# Changing a minibinder against 7,8-dihydroneopterin aldolase

The target is 7,8-dihydroneopterin aldolase from Nocardioides.

Target sequence: MTDELTVTGIECFGHHGVFDFERREGQVFVIDLTLGIDTRPAAASDDLADTEHYGLLVDRVKEAVETDPVDLIETLAQRIADVALTGERVEWARVTVHKPDAPIEATFKDVTLSITRHKRTQT

Starting binder sequence: SRREYLLRRIEAELRRLGPKGRSLYLYYEQLAANPDPSPEWIANLRMVFRRRRKIDGPEFHPAIDLFLELVA

Here is the predicted structure of the unmutated complex.
């Protein structure tokens, strides 16, 4: 069992998608990120060196969404998970990608994809 | 110009909304930065803002209605 650190509602403007206007003009994406960590070392020491710097991680997630467009939100979600797993103390990450303004002619509140990835030393 | 007038009014409405208006503010920034957007994107934005108007609460309607006017 790991402790969970969650940052919800990371608002980004990205150019992911298969339509030309998505790639050229872009749209809003929202990211929720949950990190599986062990918080006991940081709680014992009260030392920043013993915790995950989630502010820097959020910045890197924003960069990953706002650059290098891809076609599929599956690909985007995996990229964000890969960024999250670079965190030294992160054992696993759950990433939810929201594409609320997807170019679908229907009334809906949201389009989301959620994935979970574990850090592995051998595969 | 009409575009500049609508953009100023949109910004004022988004300022009143504060954090609630943040995703709409991202569209404002893109529209303000691009005076000649593709017709396809504009058509999609009309669909997006009509959908948001149905779903989002009435506090968003003044801003959304200005966006709809801008992309008409």
């Amino acid at each position: 069992m790991t402790d969970e650190l969650t940052v919800t509602g990371i608002e980004c403007f990205g150019h992911h998608g298969v339509f030309d206007f998505e790639r050229r003009e872009g749209q809003v994406f929202v990211i929720d990120l949950t990190l599986g960590i062990d918080t006991r070392p940081a709680a014992a020491s009260d030392d920043l060196a013993d915790t995950e710097h989630y502010g820097l991680l959020v910045d890197r997630v924003k960069e990953a969404v706002e650059t290098d467009p891809v076609d599929l939100i599956e690909t985007l979600a995996q990229r964000i998970a890969d960024v999250a797993l670079t965190g030294e103390r992160v054992e696993w990450a759950r990433v939810t990608v929201h594409k609320p303004d997807a170019p679908i002619e229907a009334t809906f509140k949201d389009v989301t994809l959620s994935i979970t990835r574990h850090k592995r030393t051998q595969t | 110009s009409r575009r500049e007038y609508l953009l100023r009014r949109i910004e004022a409405e988004l300022r009143r909304l504060g954090p609630k208006g943040r995703s709409l503010y991202l569209y404002y920034e893109q529209l303000a930065a691009n005076p000649d957007p593709s017709p396809e994107w504009i058509a999609n934005l009309r669909m997006v803002f009509r959908r948001r108007r149905k779903i989002d609460g009435p506090e968003f309607h003044p801003a959304i209605d200005l966006f709809l006017e801008l992309v008409a």

Every structure and binding outcome described here is a computational prediction, not a measurement.

## Round 1: L26M

Problem: Leu26, in the binder's second helix, rests against target Glu11 and Val28. Is the L26M variant predicted to hold onto the target as well as the starting design?

Solution: Yes, and even better, so it becomes the working design. Met26 keeps both contacts and adds target Cys12 and Phe13, while binder Arg51 picks up target Thr107. The longer, unbranched side chain probably fits more closely along this strand.

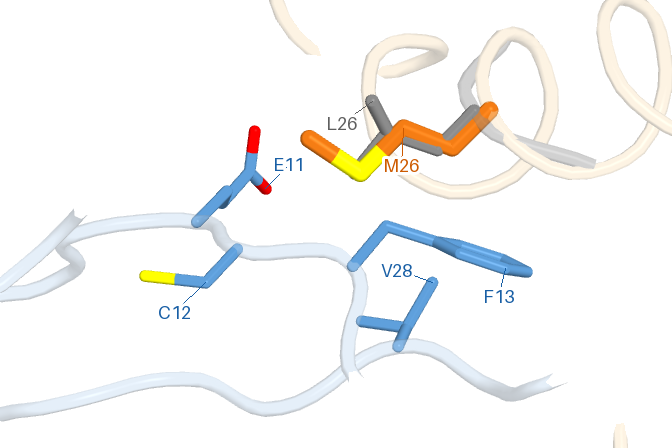
L26M beside target Glu11, Cys12, Phe13 and Val28, with the old side chain gray, the new one orange and target residues blue. Each close-up shows one of several predicted models, with close polar atoms joined by dashes; the text counts only contacts that most of the models share.

## Round 2: Y27F

Problem: Binder Tyr27, in helix 2, contacts target Phe13, Gln27, Val28 and Asp101, hydrogen bonding to Asp101 and the Val28 backbone. Would the Y27F variant outcompete the working design?

Solution: No, it is predicted to lose by a wide margin. Phe27 touches only target Asp101, and neighboring contacts rearrange. The missing hydroxyl probably helps hold the ring in place.

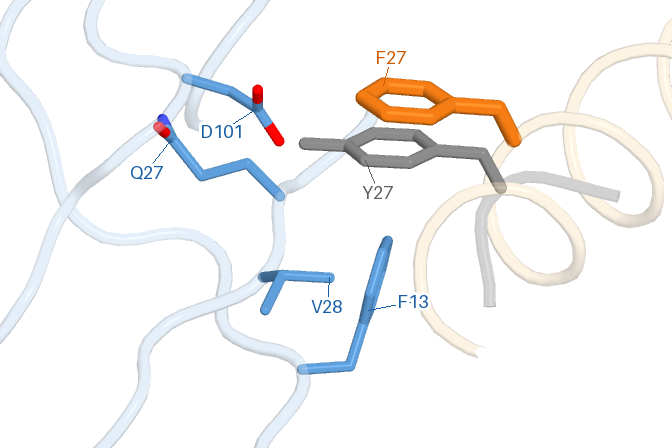
Y27F with target Phe13, Gln27, Val28 and Asp101.

## Round 3: Q30L/K54R

Problem: Binder Gln30, in helix 2, lies against target Phe13, and binder Lys54, in helix 3, grazes target Thr107. Briefly: Q30L/K54R and predicted binding?

Solution: The pair greatly impairs it and is dropped. No reliable bound arrangement emerges, so contacts cannot explain the loss, and neither change can be blamed alone.

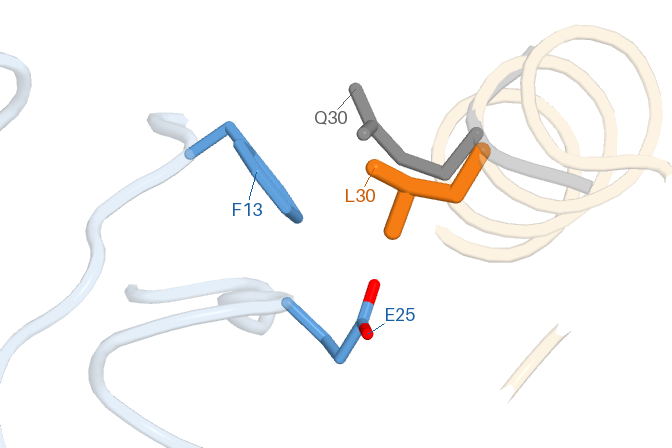
Q30L with target Phe13 and Glu25.

## Round 4: E40P

Problem: Binder Glu40, early in helix 3, touches target Phe21. True or false: with E40P, the binder is no longer predicted to bind as well as the working design.

Solution: False; predicted binding is about the same, and the working design keeps Glu40. Pro40 still touches target Phe21, and binder Lys54 gains a hydrogen bond to target Thr107. The negative charge seems dispensable, and proline is often tolerated near the start of a helix.

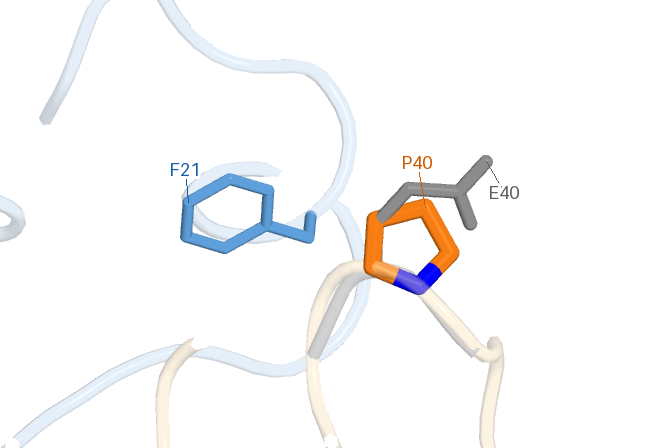
E40P with target Phe21.

## Round 5: Y27N

Problem: Binder Tyr27 links target Val28 and Asp101 through hydrogen bonds. Does the modelled Y27N variant still hold onto the target as well as before?

Solution: No, its predicted hold is far weaker, and Tyr27 stays. Asn27 hydrogen bonds to target Asp101 but loses the ring's packing and the bond to the Val28 backbone. New hydrogen bonds elsewhere apparently cannot compensate for a side chain too short to span the site.

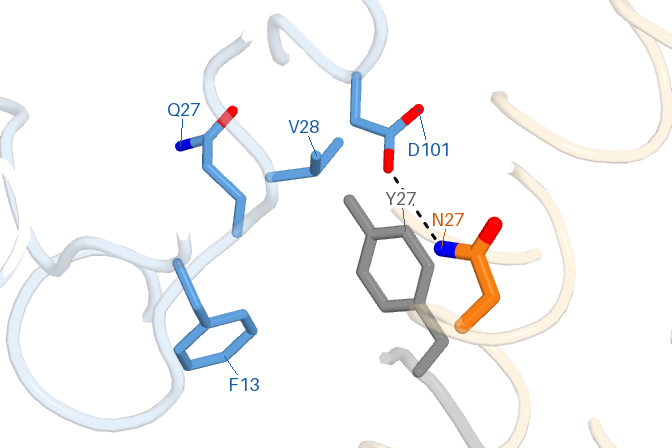
Y27N with target Phe13, Gln27, Val28 and Asp101.

## Round 6: R51D

Problem: Binder Arg51, in helix 3, hydrogen bonds to the backbone of target Ala102, Ile104 and Ala106 and leans on Thr107 and Phe108. Would the R51D variant outcompete the working design?

Solution: No, it is expected to lose heavily, and it cannot be placed on the target with confidence. Aspartate is short and negative, so it probably cannot replace arginine as a hydrogen bond donor to this loop's carbonyls.

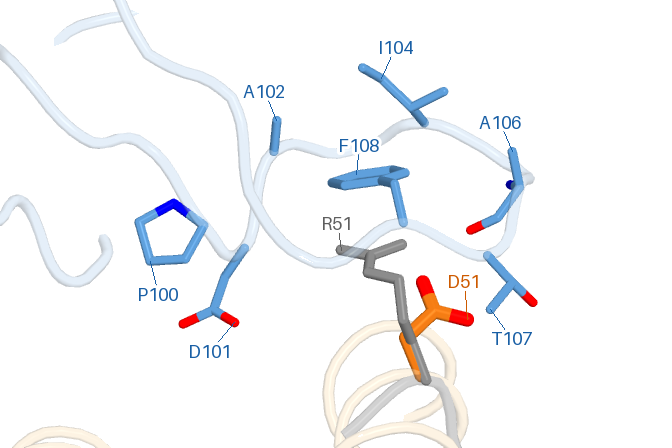
R51D laid onto the earlier design's pose, with target residues including Ala102, Ile104, Ala106 and Phe108.

## Round 7: S23L

Problem: Binder Ser23, in helix 2, touches target Val28. Briefly: S23L and predicted binding?

Solution: The change improves it and joins L26M in the working design. Leu23 reaches target Glu11 and Val30 as well as Val28. A larger nonpolar side chain likely covers this valine-bearing strand better than serine does.

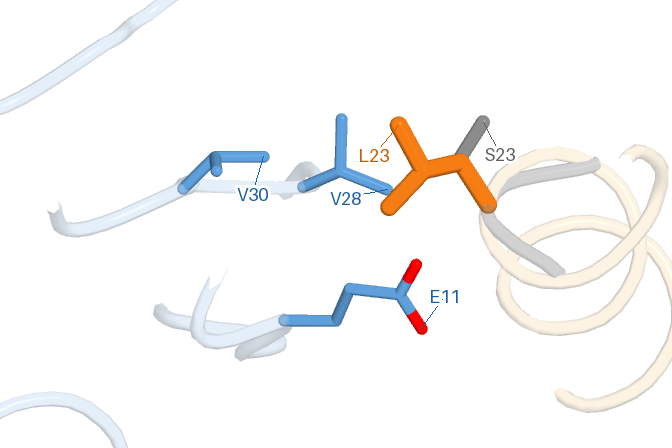
S23L with target Glu11, Val28 and Val30.

## Round 8: Y27R/M47Y

Problem: Binder Tyr27 bridges target Val28 and Asp101, while binder Met47, in helix 3, lies along target Pro103, Ile104 and Glu105. True or false: with Y27R/M47Y, predicted binding falls below that of the working design.

Solution: True, it is computed to fall far below, and neither change is kept. Arg27 makes only a salt bridge to target Asp101, while binder Arg52 loses its own. Tyr47 retains just target Glu105. Lost packing at either position could be responsible.

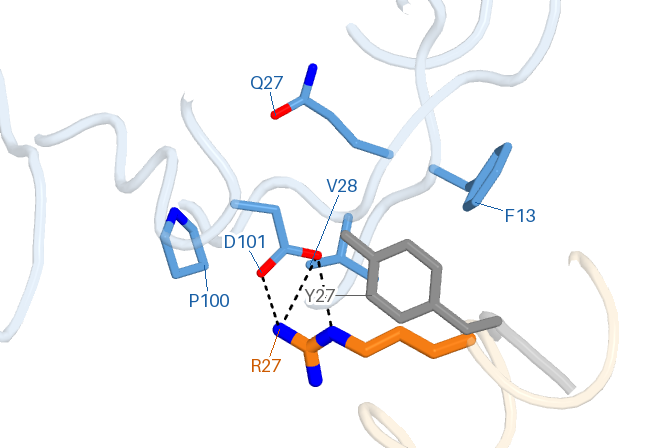
Y27R with target Phe13, Gln27, Val28, Pro100 and Asp101.

## Round 9: Y27T

Problem: The ring of binder Tyr27 sits among target Phe13, Gln27, Val28 and Asp101. Is the Y27T variant expected to hold on as well as the working design?

Solution: No, it holds on far less well in the prediction and is set aside. Thr27 only brushes target Val28 and Asp101, and binder Trp41 loses its hydrogen bond to the backbone of target Gly26. A hydroxyl seems of little use here without tyrosine's reach.

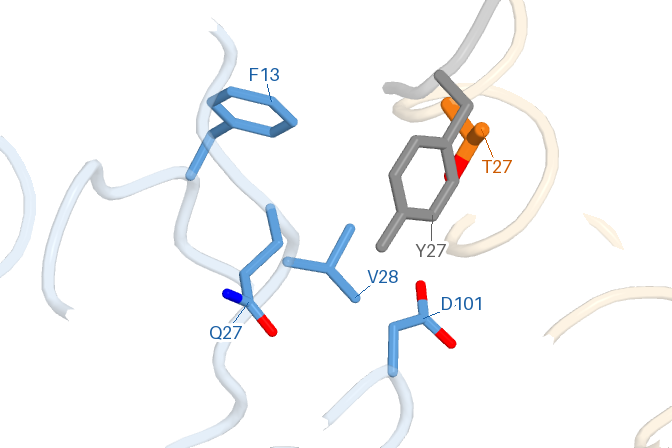
Y27T with target Phe13, Gln27, Val28 and Asp101.

## Round 10: E40F/N44G

Problem: Binder Glu40 and Asn44, both in helix 3, contact target Phe21, and Asn44 also meets target Pro103. Would the E40F/N44G variant outcompete the working design?

Solution: No, it is predicted to lose badly, with no dependable binding position. Glycine removes a contacting side chain and may loosen the helix, but its effect cannot be separated from that of the bulky Phe40.

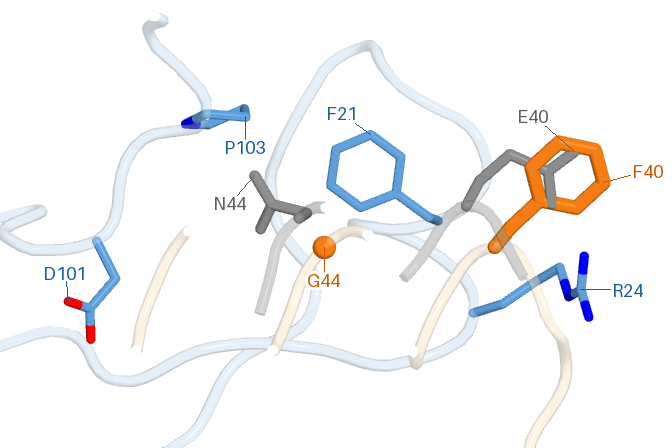
E40F/N44G with target Phe21, Arg24, Asp101 and Pro103.

## Round 11: M26F/R52L

Problem: Binder Met26 lies over target Glu11, Cys12, Phe13 and Val28, and binder Arg52, in helix 3, forms a salt bridge with target Asp101. Briefly: M26F/R52L and computed binding?

Solution: The pair severely impairs it and is discarded. The modelled complex is too uncertain to read contacts from. A rigid ring may fit poorly where methionine bends, the salt bridge may be missed, or both.

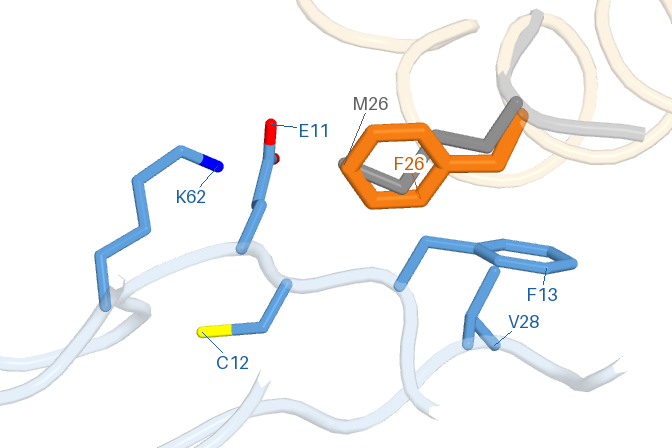
M26F laid onto the earlier design's pose, with target Glu11, Cys12, Phe13, Val28 and Lys62.

## Round 12: Q30A/N44F

Problem: Binder Gln30 touches target Phe13, and binder Asn44 touches target Phe21 and Pro103. True or false: with Q30A/N44F, the binder is no longer expected to bind as well as the working design.

Solution: False; it is predicted to bind better, and both changes enter the working design. Ala30 still meets target Phe13, while Phe44 keeps the old contacts and adds target Gln27 and Asp101. Binder Leu23, Met47 and Arg51 lose contact with target Val28, Ile104 and Thr107, respectively. The new ring plausibly fills space between the target's helix and loop, although this round cannot divide the credit.

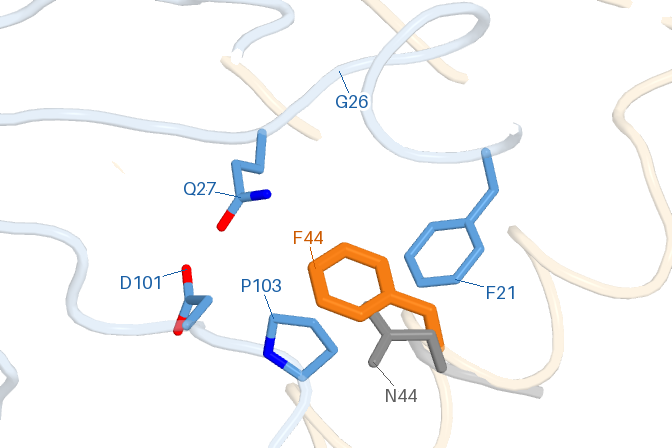
N44F with target Phe21, Gly26, Gln27, Asp101 and Pro103.

## Round 13: M26R/Y27H

Problem: Binder Met26 and Tyr27 both cover target Phe13 and Val28, and Tyr27 also bonds to target Asp101. Does the modelled M26R/Y27H variant still hold on as well as before?

Solution: No, its predicted hold is much weaker, and it is not kept. Its placement is unreliable, so any reason is tentative: a charge at 26 may suit the nonpolar contacts poorly, and histidine lacks tyrosine's length.

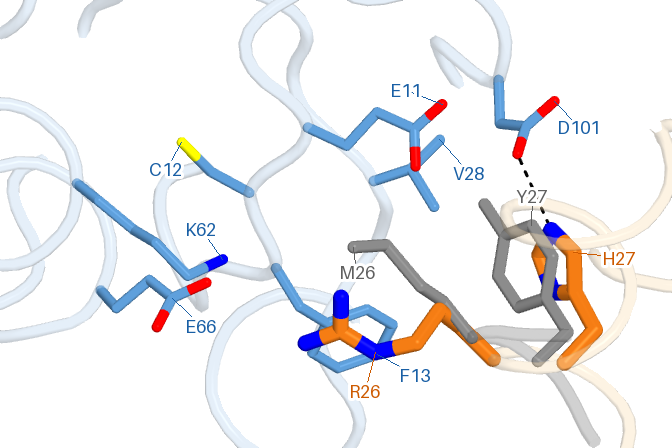
M26R/Y27H with target residues including Glu11, Phe13, Val28 and Asp101.

## Round 14: R51A

Problem: Binder Arg51 still bonds to the backbone of target Ala102, Ile104 and Ala106 and rests on Phe108. Would the R51A variant outcompete the working design?

Solution: No, it is predicted to fall far behind, so Arg51 stays. Ala51 makes no lasting contact with the target. Since alanine introduces no negative charge, losing arginine's interactions appears costly in itself, which also fits R51D.

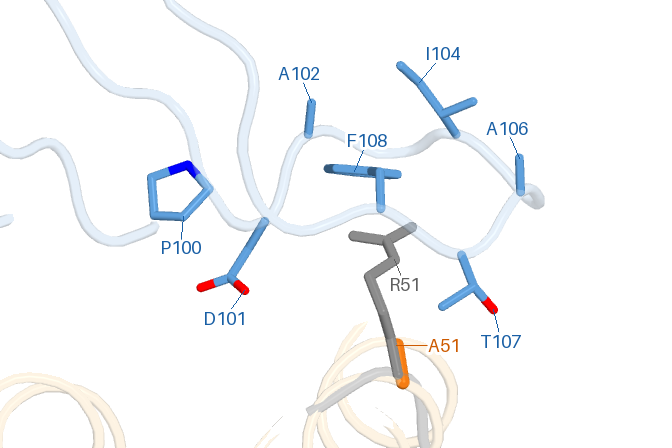
R51A with target residues including Ala102, Ile104, Ala106 and Phe108.

## Round 15: Y27I

Problem: Binder Tyr27 retains its packing against target Phe13 and Gln27 and its bonds to Val28 and Asp101. Briefly: Y27I and predicted binding?

Solution: The change impairs it and is left out. Ile27 only skims target Val28 and Asp101. Binder Ser38 and Trp41 each lose a hydrogen bond, and binder Phe44 parts from target Gln27. Nonpolar bulk alone apparently cannot stand in for tyrosine.

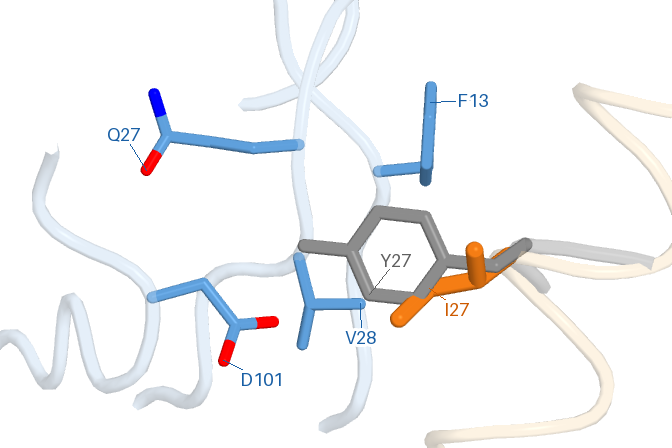
Y27I with target Phe13, Gln27, Val28 and Asp101.

## Round 16: F44M

Problem: Binder Phe44 contacts target Phe21, Gln27, Asp101 and Pro103. True or false: with F44M, predicted binding no longer matches that of the working design.

Solution: True, it is computed to be far weaker, and Phe44 stays. Met44 reaches only target Phe21 and Pro103, like the original asparagine, although binder Met47 regains target Ile104. This single change suggests that the broad aromatic ring matters, while leaving the contribution of Q30A unknown.

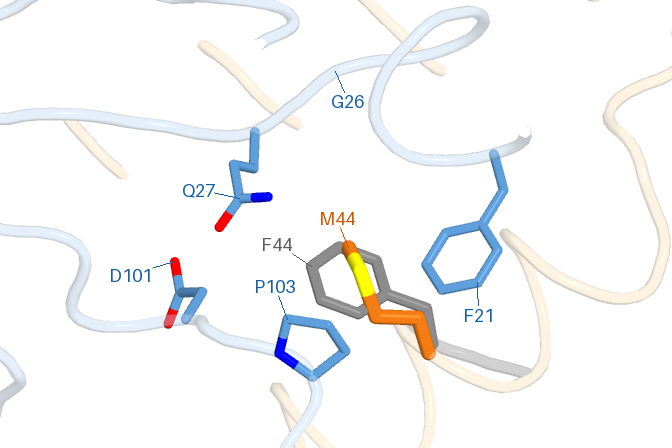
F44M with target Phe21, Gly26, Gln27, Asp101 and Pro103.

## Round 17: E40K/K54F

Problem: Binder Glu40 rests on target Phe21, and binder Lys54 scarcely reaches target Thr107. Is the E40K/K54F variant predicted to hold on as well as before?

Solution: No, its modelled hold is weaker, and the working design is unchanged. Lys40 keeps the contact with target Phe21, and Phe54 settles against target Thr107. These contacts do not explain the decline.

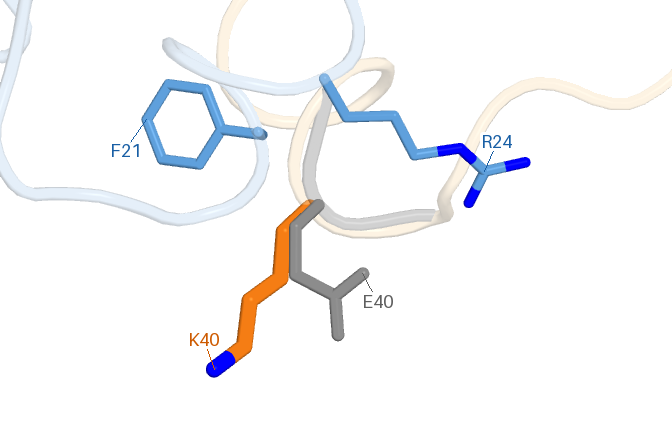
E40K with target Phe21 and Arg24.

## Round 18: M26H/R51H

Problem: Binder Met26 covers target Glu11, Cys12, Phe13 and Val28, while binder Arg51 bonds to the backbone of target Ala102, Ile104 and Ala106. Would the M26H/R51H variant outcompete the working design?

Solution: No, it is expected to lose by a large margin. His26 gains a hydrogen bond to target Glu11 but gives up Cys12 and Phe13. His51 touches target Thr107 and Phe108 and bonds to the Phe108 backbone in place of arginine's partners. Binder Leu23 and Ile55 also lose packing. Either histidine may be too short to do its predecessor's job.

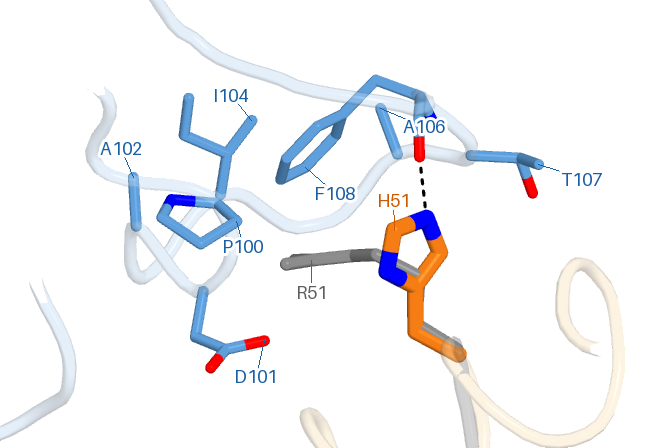
R51H with target residues including Ala102, Ile104, Ala106, Thr107 and Phe108.

## The final design and what the target wants

The best design overall comes from round 12 and carries S23L/L26M/Q30A/N44F. It is predicted to bind far better than the starting design, with a confidently modelled interface.

Final binder sequence: SRREYLLRRIEAELRRLGPKGRLLYMYYEALAANPDPSPEWIAFLRMVFRRRRKIDGPEFHPAIDLFLELVA

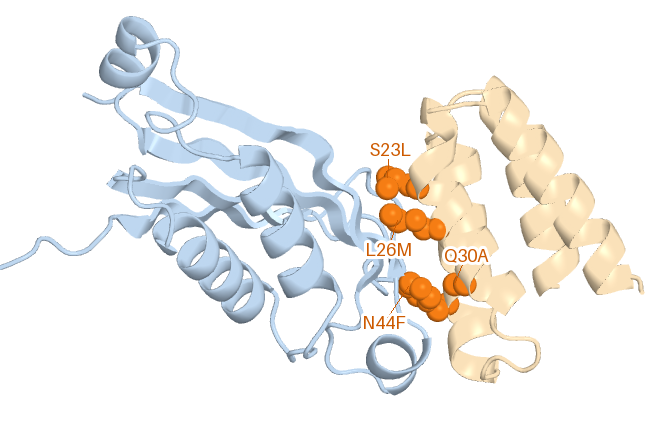
The final complex, with the target pale blue, the binder pale orange and side chains that differ from the start as orange spheres.

The predictions favor three binder anchors. Tyr27 combines a ring with a hydroxyl to link target Val28 and Asp101. Arg51 offers a long hydrogen bond donor to the target backbone at Ala102, Ile104 and Ala106. Phe44 supplies an aromatic surface among target Phe21, Gln27, Asp101 and Pro103.

Along the target's strands, the predictions favor nonpolar side chains with reach: leucine at binder position 23 and flexible methionine at 26. Alanine serves at 30 alongside Phe44, and position 40 tolerates proline. Binder Arg22 and Arg52 form salt bridges with target Glu11 and Asp101, and binder Ser38, Trp41, Met47, Val48 and Ile55 add further contacts, though none of these is tested alone.

The predictions argue against removing the hydroxyl or ring at binder position 27, shortening the side chain at 51, or trading the ring at 44 for methionine. They also caution against giving up close packing for an extra hydrogen bond, since several variants gain one and are still predicted to bind less well.